# Reshaping a minibinder against a bacterial ADP-ribosyltransferase

The surface covered by this 66-residue minibinder had two parts: an exposed strand at the target's N-terminus and a largely hydrophobic helical patch beside it. The target was an NAD(+)--protein-arginine ADP-ribosyltransferase from Gammaproteobacteria, possibly a single domain of it.

Target sequence: MESKIITIEIDVKNDMKKSYDYIVEKFEVVTEFNLWKAYSEQLLKGERTPMLDVVDYEKAFYQYWINSGHHIRKQVNDDKALLELLTLFFPKYTEKSIVLYRGENLDAYNDKRIGFCWTPNVDKAKQFMSSNAFGSGGVLLRCKCQPDWILSSLSLDEHSRHLGEDEHIVNPFLLRNIEVLDSIASLE

Starting binder: MIFDDDSPISEEELLDIFFMAKALGEPIEVPVNRPYRDEDGNLVTLLRVEADPEKGILLLELEVEQ

Co-folded model of the target and the binder:
Amino acid sequence: MESKIITIEIDVKNDMKKSYDYIVEKFEVVTEFNLWKAYSEQLLKGERTPMLDVVDYEKAFYQYWINSGHHIRKQVNDDKALLELLTLFFPKYTEKSIVLYRGENLDAYNDKRIGFCWTPNVDKAKQFMSSNAFGSGGVLLRCKCQPDWILSSLSLDEHSRHLGEDEHIVNPFLLRNIEVLDSIASLE
Amino acid sequence: MIFDDDSPISEEELLDIFFMAKALGEPIEVPVNRPYRDEDGNLVTLLRVEADPEKGILLLELEVEQ
């Protein structure tokens, strides 16, 4: 019987095409089992976070956040902890002051639980006001945001449906002089 | 060969091994011992997978019978 031993070397970061998709799939599992609170605490401690320096983890988190960030916020259930988590993953905002809008749930606004995602596109914000108008209704917010109130500006080249539209993640605890432009009644 | 339909180990399994080593902070060796036939009909056995988390690599050791 003739046999020989061969060795194949794989560079995990450069040779494994699915490493990005693998991370996104693990985020879906975290959501499915309601684990974002525990998982975010691990990530923020920095211990046993084996994926951060090996794969394009920030890109995977960005992709997941765009479509499923509301699950993360709900499960973390602590907007200060969520702010720390988002600061860990998103690139720092370095542009000028900008006028941003948000369609917010009226109950959340009244409870000072304003969300993180704002847009310079007022028509998009109006759509979100309508889709968030459960409970007591919806409200359209406007804020001239200083640069240090903004965590990041998300690129729309990968997901853009509108010319010039750009989604921004803000620090809602720093926002001041928020204007209410409109409100609508509950959808039911 | 490594990531085709006839592979003795999936890319997901390889990533799970690597991230286990990364979590442990040390190299690990995982016995696999999975035989398959290559396109020429040779018996190939994936003997083990070694993961080196510091170098960011996996090493697959194969025994090929001709």

In the starting model, the binder's fourth strand paired with the target's backbone between Glu2 and Val12, while its first helix lay against target Met16, Tyr22 and Ile23. All structures and binding effects here were computed, not measured. Each round made substitutions in the parent sequence, the best binder up to that point.

## Round 1: E11I/L58T

With E11I/L58T, the predicted association with the target deteriorated. Binder Glu11 had hydrogen-bonded to the backbone of target Lys17 and Lys18, and Leu58 had packed against target Val12 and Met16. Isoleucine cannot make those bonds and threonine offers less hydrophobic surface, so either could have mattered. The variant could not be placed confidently.

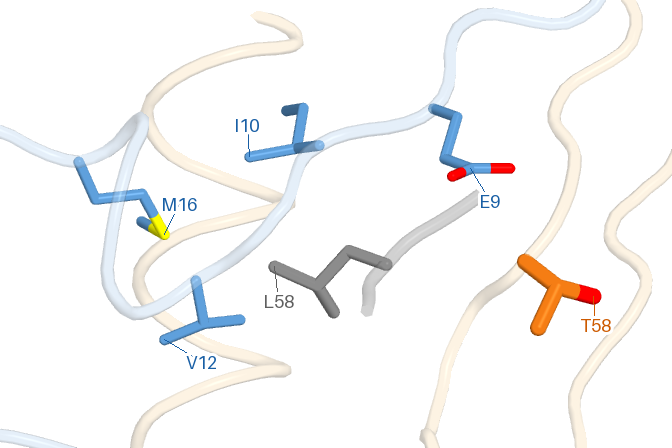
L58T near target Val12 and Met16, with the old side chain gray, the new one orange and target residues blue. Here and below, any dashes link polar atoms that lie close in one sampled model; the description keeps to bonds found in a majority of the models.

## Round 2: K22W

The K22W variant was predicted to bind more strongly than its parent. Binder Lys22 had touched target Pro50 and formed a salt bridge with Asp53. Trp22 instead packed against target Tyr39, Gln42 and Leu43, and binder Phe19 gained contact with target Lys26 and Val30. Burying a broad aromatic ring apparently outweighed losing the ion pair. K22W was carried forward.

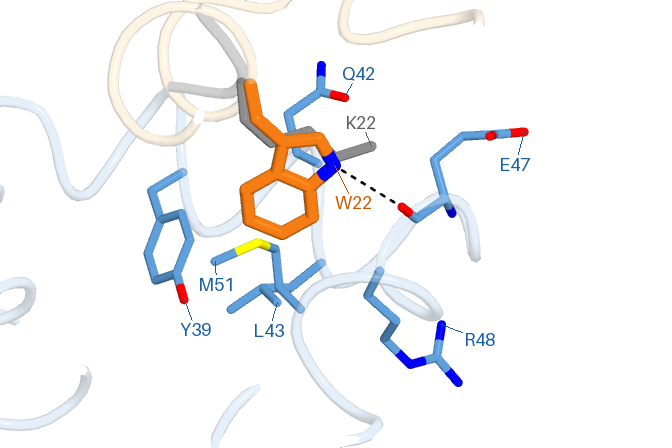
K22W beside target Tyr39, Gln42 and Leu43.

## Round 3: L15N/E61L

L15N/E61L gave weaker predicted binding. Binder Leu15 had rested on target Met16, Lys18 and Tyr22, and Glu61 on target Ile5. No reliable pose emerged, but polar asparagine plausibly suited the helix's hydrophobic contact poorly.

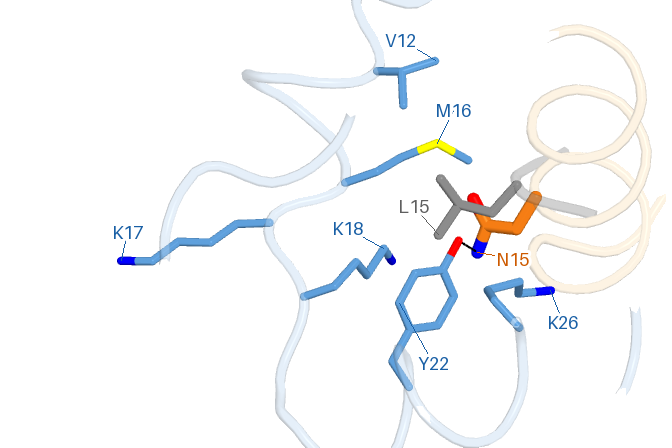
L15N among target Met16, Lys18 and Tyr22.

## Round 4: W22K/L59N

After W22K/L59N, the binder was expected to bind more loosely. It gave up the tryptophan that had lain against target Tyr39, Gln42 and Leu43, along with a leucine covering target Thr7 and Glu9. Its placement was uncertain, though round 2 suggested that restoring lysine explained part of the loss.

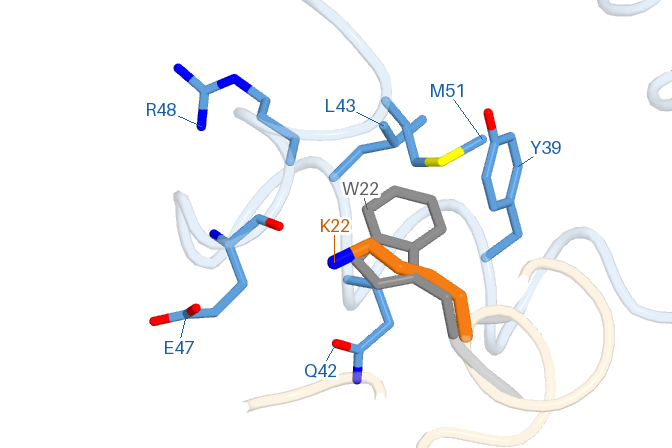
W22K near target Tyr39, Gln42 and Leu43.

## Round 5: L47Q/L58A

With L47Q/L58A, the modelled association weakened. Binder Leu47 had only grazed target Ile5, whereas Leu58 had packed on target Val12 and Met16. Shrinking Leu58 seemed the likelier cause, echoing round 1, but neither round changed it alone or yielded a dependable structure.

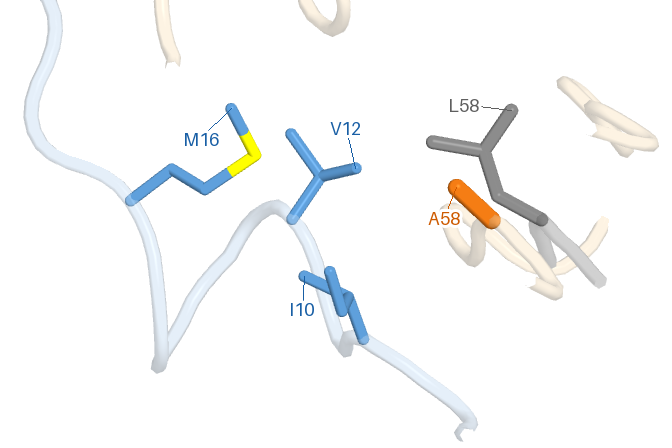
L58A beside target Ile10, Val12 and Met16.

## Round 6: L15N/D16Y

The L15N/D16Y variant was computed to bind less strongly than the parent. Besides again replacing Leu15, it removed binder Asp16, which had hydrogen-bonded to target Tyr22 and formed a salt bridge with target Lys26. Neutral tyrosine cannot supply that charge, although the unsettled model could not apportion blame.

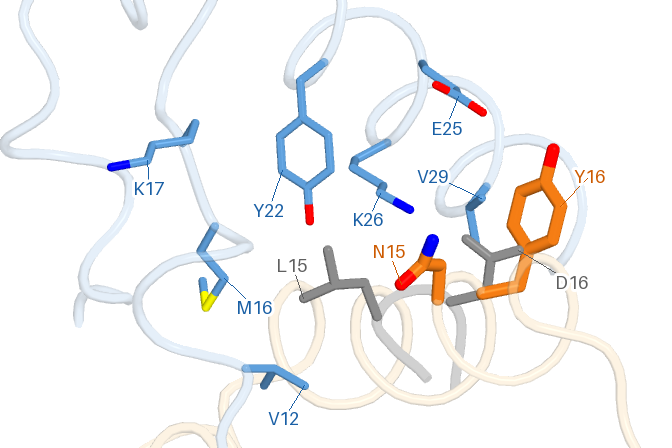
L15N/D16Y near target Met16, Tyr22 and Lys26.

## Round 7: F18I/L59I

F18I/L59I lowered predicted binding. Binder Phe18 had contacted target Val12, and Leu59 target Thr7 and Glu9. Both positions stayed hydrophobic, hinting that shape mattered too, but there was no trustworthy pose to confirm it.

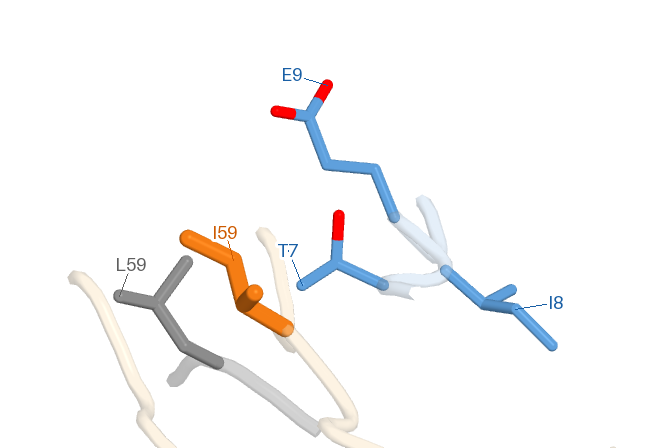
L59I over target Thr7, Ile8 and Glu9.

## Round 8: L15I/G56T

After L15I/G56T, looser binding was predicted, and the binder's position was unclear. Isoleucine altered the shape presented to target Met16 and Tyr22. Binder Gly56 had made a backbone hydrogen bond with target Val12, where a branched threonine might have crowded the end of the strand pairing.

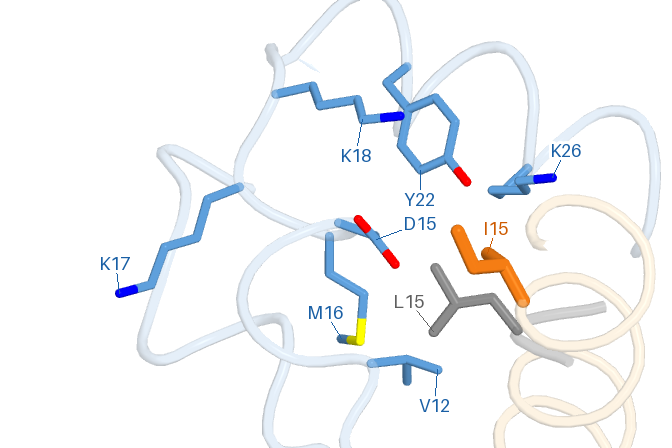
L15I near target Met16, Lys18 and Tyr22.

## Round 9: E61D

With E61D, the predicted association held about level. Binder Glu61 had packed on target Ile5; the shorter Asp61 hydrogen-bonded to target Thr7 instead. With small shifts elsewhere, the exchange appeared to balance out, and the parent sequence was retained.

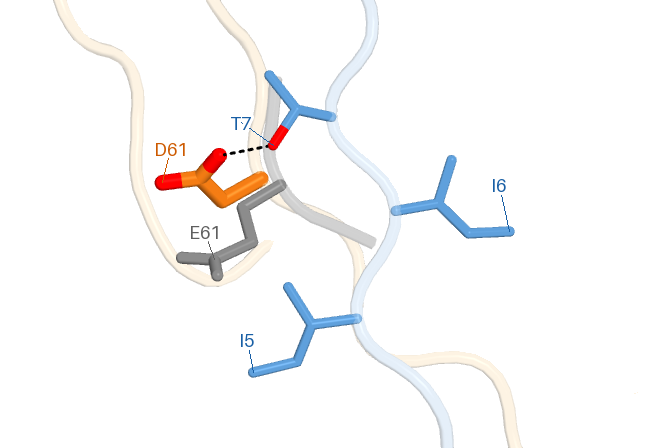
E61D beside target Ile5, Ile6 and Thr7.

## Round 10: L14F/F19I

The L14F/F19I variant was predicted to bind far less strongly than its parent. Binder Leu14 had touched target Met16, while Phe19 had reached target Lys26, Val30, Tyr39 and Met51. Added bulk at one site or altered packing at the other could have disturbed the helix, but no convincing complex was available to tell which.

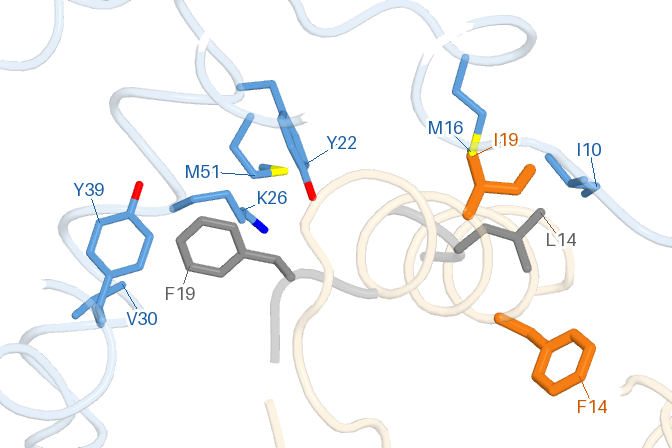
L14F/F19I near target Met16, Lys26, Val30 and Tyr39.

## Round 11: I57F

I57F weakened computed binding. Binder Ile57 had packed against target Glu9. Its branched side chain favors strands and may have fitted better than a large ring, though the variant's pose remained unresolved.

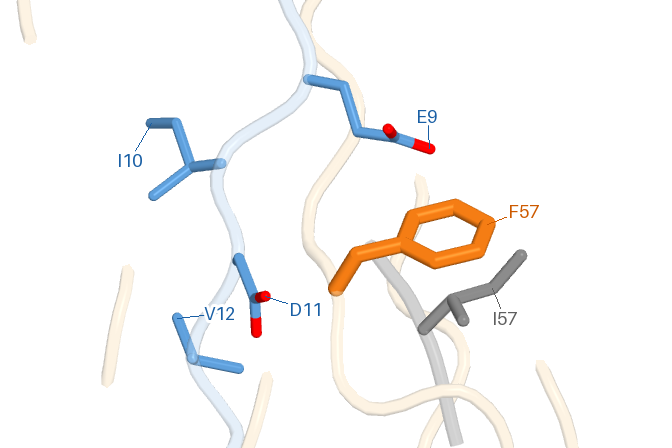
I57F beside target Glu9 and Asp11.

## Round 12: A23P/L62S

After A23P/L62S, the binder was expected to hold the target more loosely. Binder Ala23 had touched target Tyr39, and Leu62 had packed on target Ile6 and Ile8. Proline disrupts helices and serine provides little hydrophobic cover, so both were plausible causes. The model offered no firm placement.

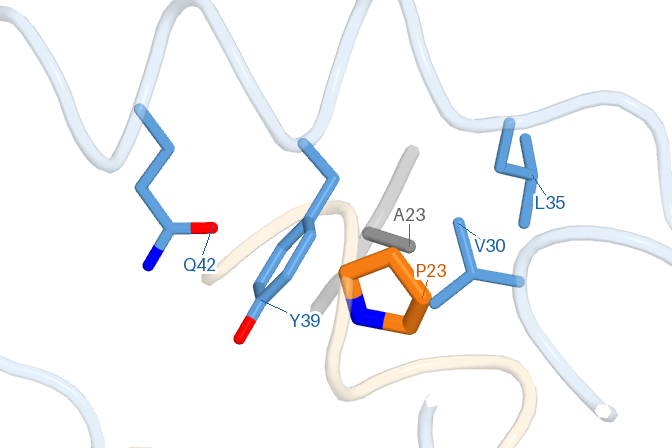
A23P near target Leu35, Tyr39 and Gln42.

## Round 13: F19V/E63D

With F19V/E63D, the predicted association improved greatly. Binder Val19 kept contact with target Lys26 and exchanged Val30, Tyr39 and Met51 for Val29. Binder Asp63 stayed on target Ile5 but lost the hydrogen bond to Ser3. Elsewhere, binder Glu11 gained a hydrogen bond to target Ser19, and Trp22 reached target Leu52.

The smaller valine may have let the helix resettle, but these contacts did not explain so large a gain, and the similar isoleucine had been part of a large loss in round 10. Neither substitution was isolated, and both were carried forward.

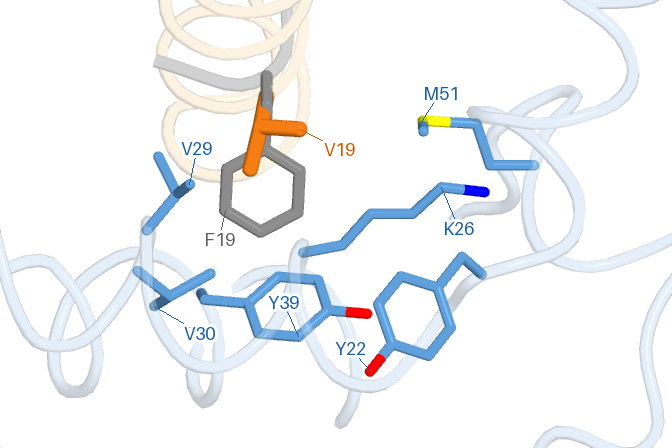
F19V among target Lys26, Val29, Val30 and Tyr39.

## Round 14: E11K

The E11K variant was computed to bind far less strongly than the new parent. Binder Glu11 had packed on target Met16 and hydrogen-bonded to Ser19. No secure pose was found, but lysine removed a hydrogen-bond acceptor and put positive charge near target Lys18, probably an unfavorable combination.

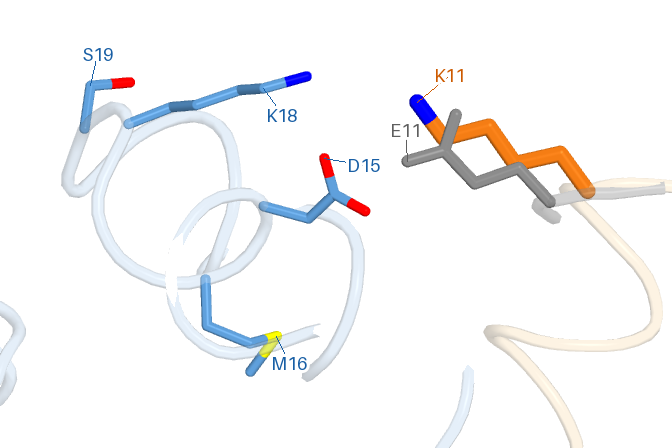
E11K near target Met16, Lys18 and Ser19.

## Round 15: L15F/M20I

L15F/M20I strengthened predicted binding. Binder Leu15 had contacted target Met16 and Ser19; Phe15 kept these and extended to Val12, Tyr20, Ile23 and Lys26. Binder Ile20 packed on target Phe33 and Leu35, as methionine had. The ring's wider reach was a plausible explanation, consistent with the poorer asparagine and isoleucine variants, though it was not tested alone. Both substitutions joined the parent sequence.

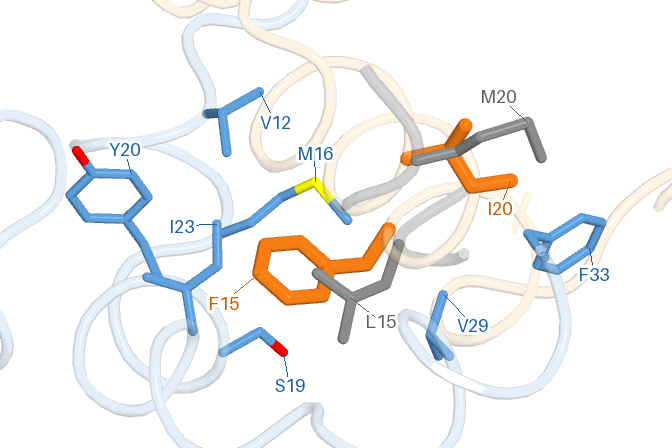
L15F/M20I against target Val12, Tyr20, Ile23 and Phe33.

## Round 16: I2R/P53G

After I2R/P53G, much looser binding was predicted, with no dependable pose. The binder's loop residues Ile2 and Pro53 had merely brushed target Ile8 and Arg48, respectively. Such marginal contacts did not explain the loss; an effect on the binder's own fold was possible.

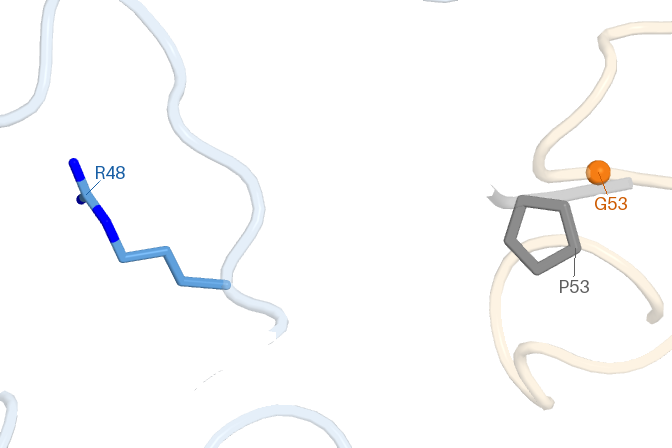
P53G near target Arg48.

## Round 17: L59E

With L59E, the modelled association deteriorated sharply, and the binder's placement became uncertain. Binder Leu59 had covered target Thr7 and Glu9. Losing that packing may also have hurt the asparagine and isoleucine variants, and glutamate probably added repulsion from Glu9.

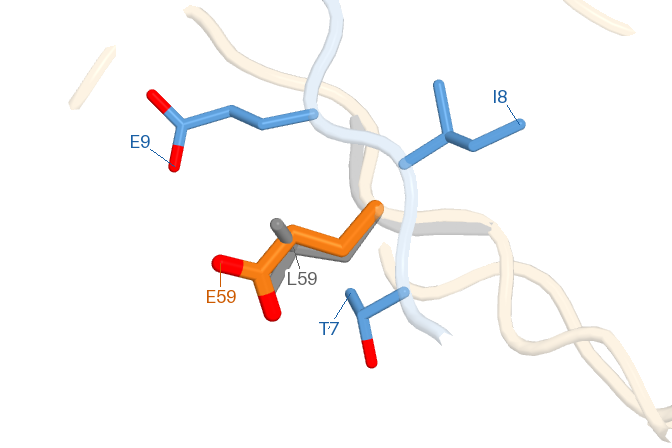
L59E over target Thr7, Ile8 and Glu9.

## What the predictions favor

The best design came from round 15 and carried L15F/F19V/M20I/K22W/E63D. It had a confidently modelled interface and was predicted to bind far better than the start.

Final binder: MIFDDDSPISEEELFDIFVIAWALGEPIEVPVNRPYRDEDGNLVTLLRVEADPEKGILLLELDVEQ

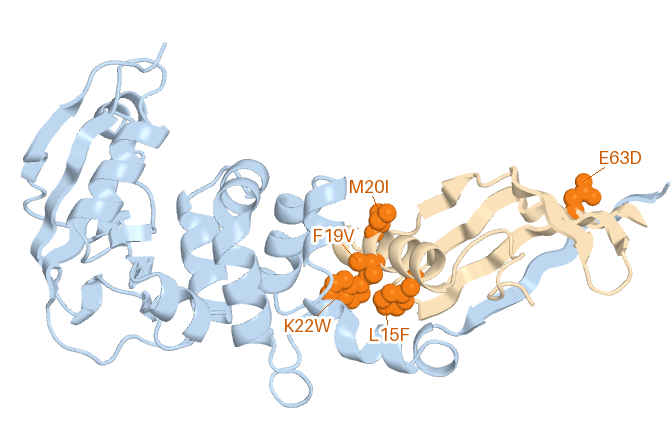
The final complex, with the target pale blue, the binder pale orange and side chains differing from the start as orange spheres.

Along the target's N-terminal strand, the predictions favored backbone pairing through binder Gly56, Leu58, Leu60, Leu62, Val64 and Gln66. The leucines covered target Val12, Ile10, Ile8 and Ile6, while binder Ile57 and Leu59 lay against target Glu9. Position 61 accepted either acidic residue, and Asp63 hydrogen-bonded to target Ser3 in the final model.

On the helical patch, the favored binder had Phe15 and Phe18 against target Val12 and Ile23, and Trp22 against target Ile23, Val24, Tyr39 and Arg48. Smaller hydrophobic residues lay between them: Val19 on target Val29, and Ile20 on target Phe33 and Leu35. Acidic side chains completed this face, with binder Glu11 beside target Met16 and Asp16 paired with target Lys26.

The clearest things to avoid at binder positions were lysine at 11 or 22, phenylalanine at 57 and glutamate at 59. Paired substitutions also argued, less directly, against asparagine at 15, proline at 23 and small or polar replacements for the strand's leucines.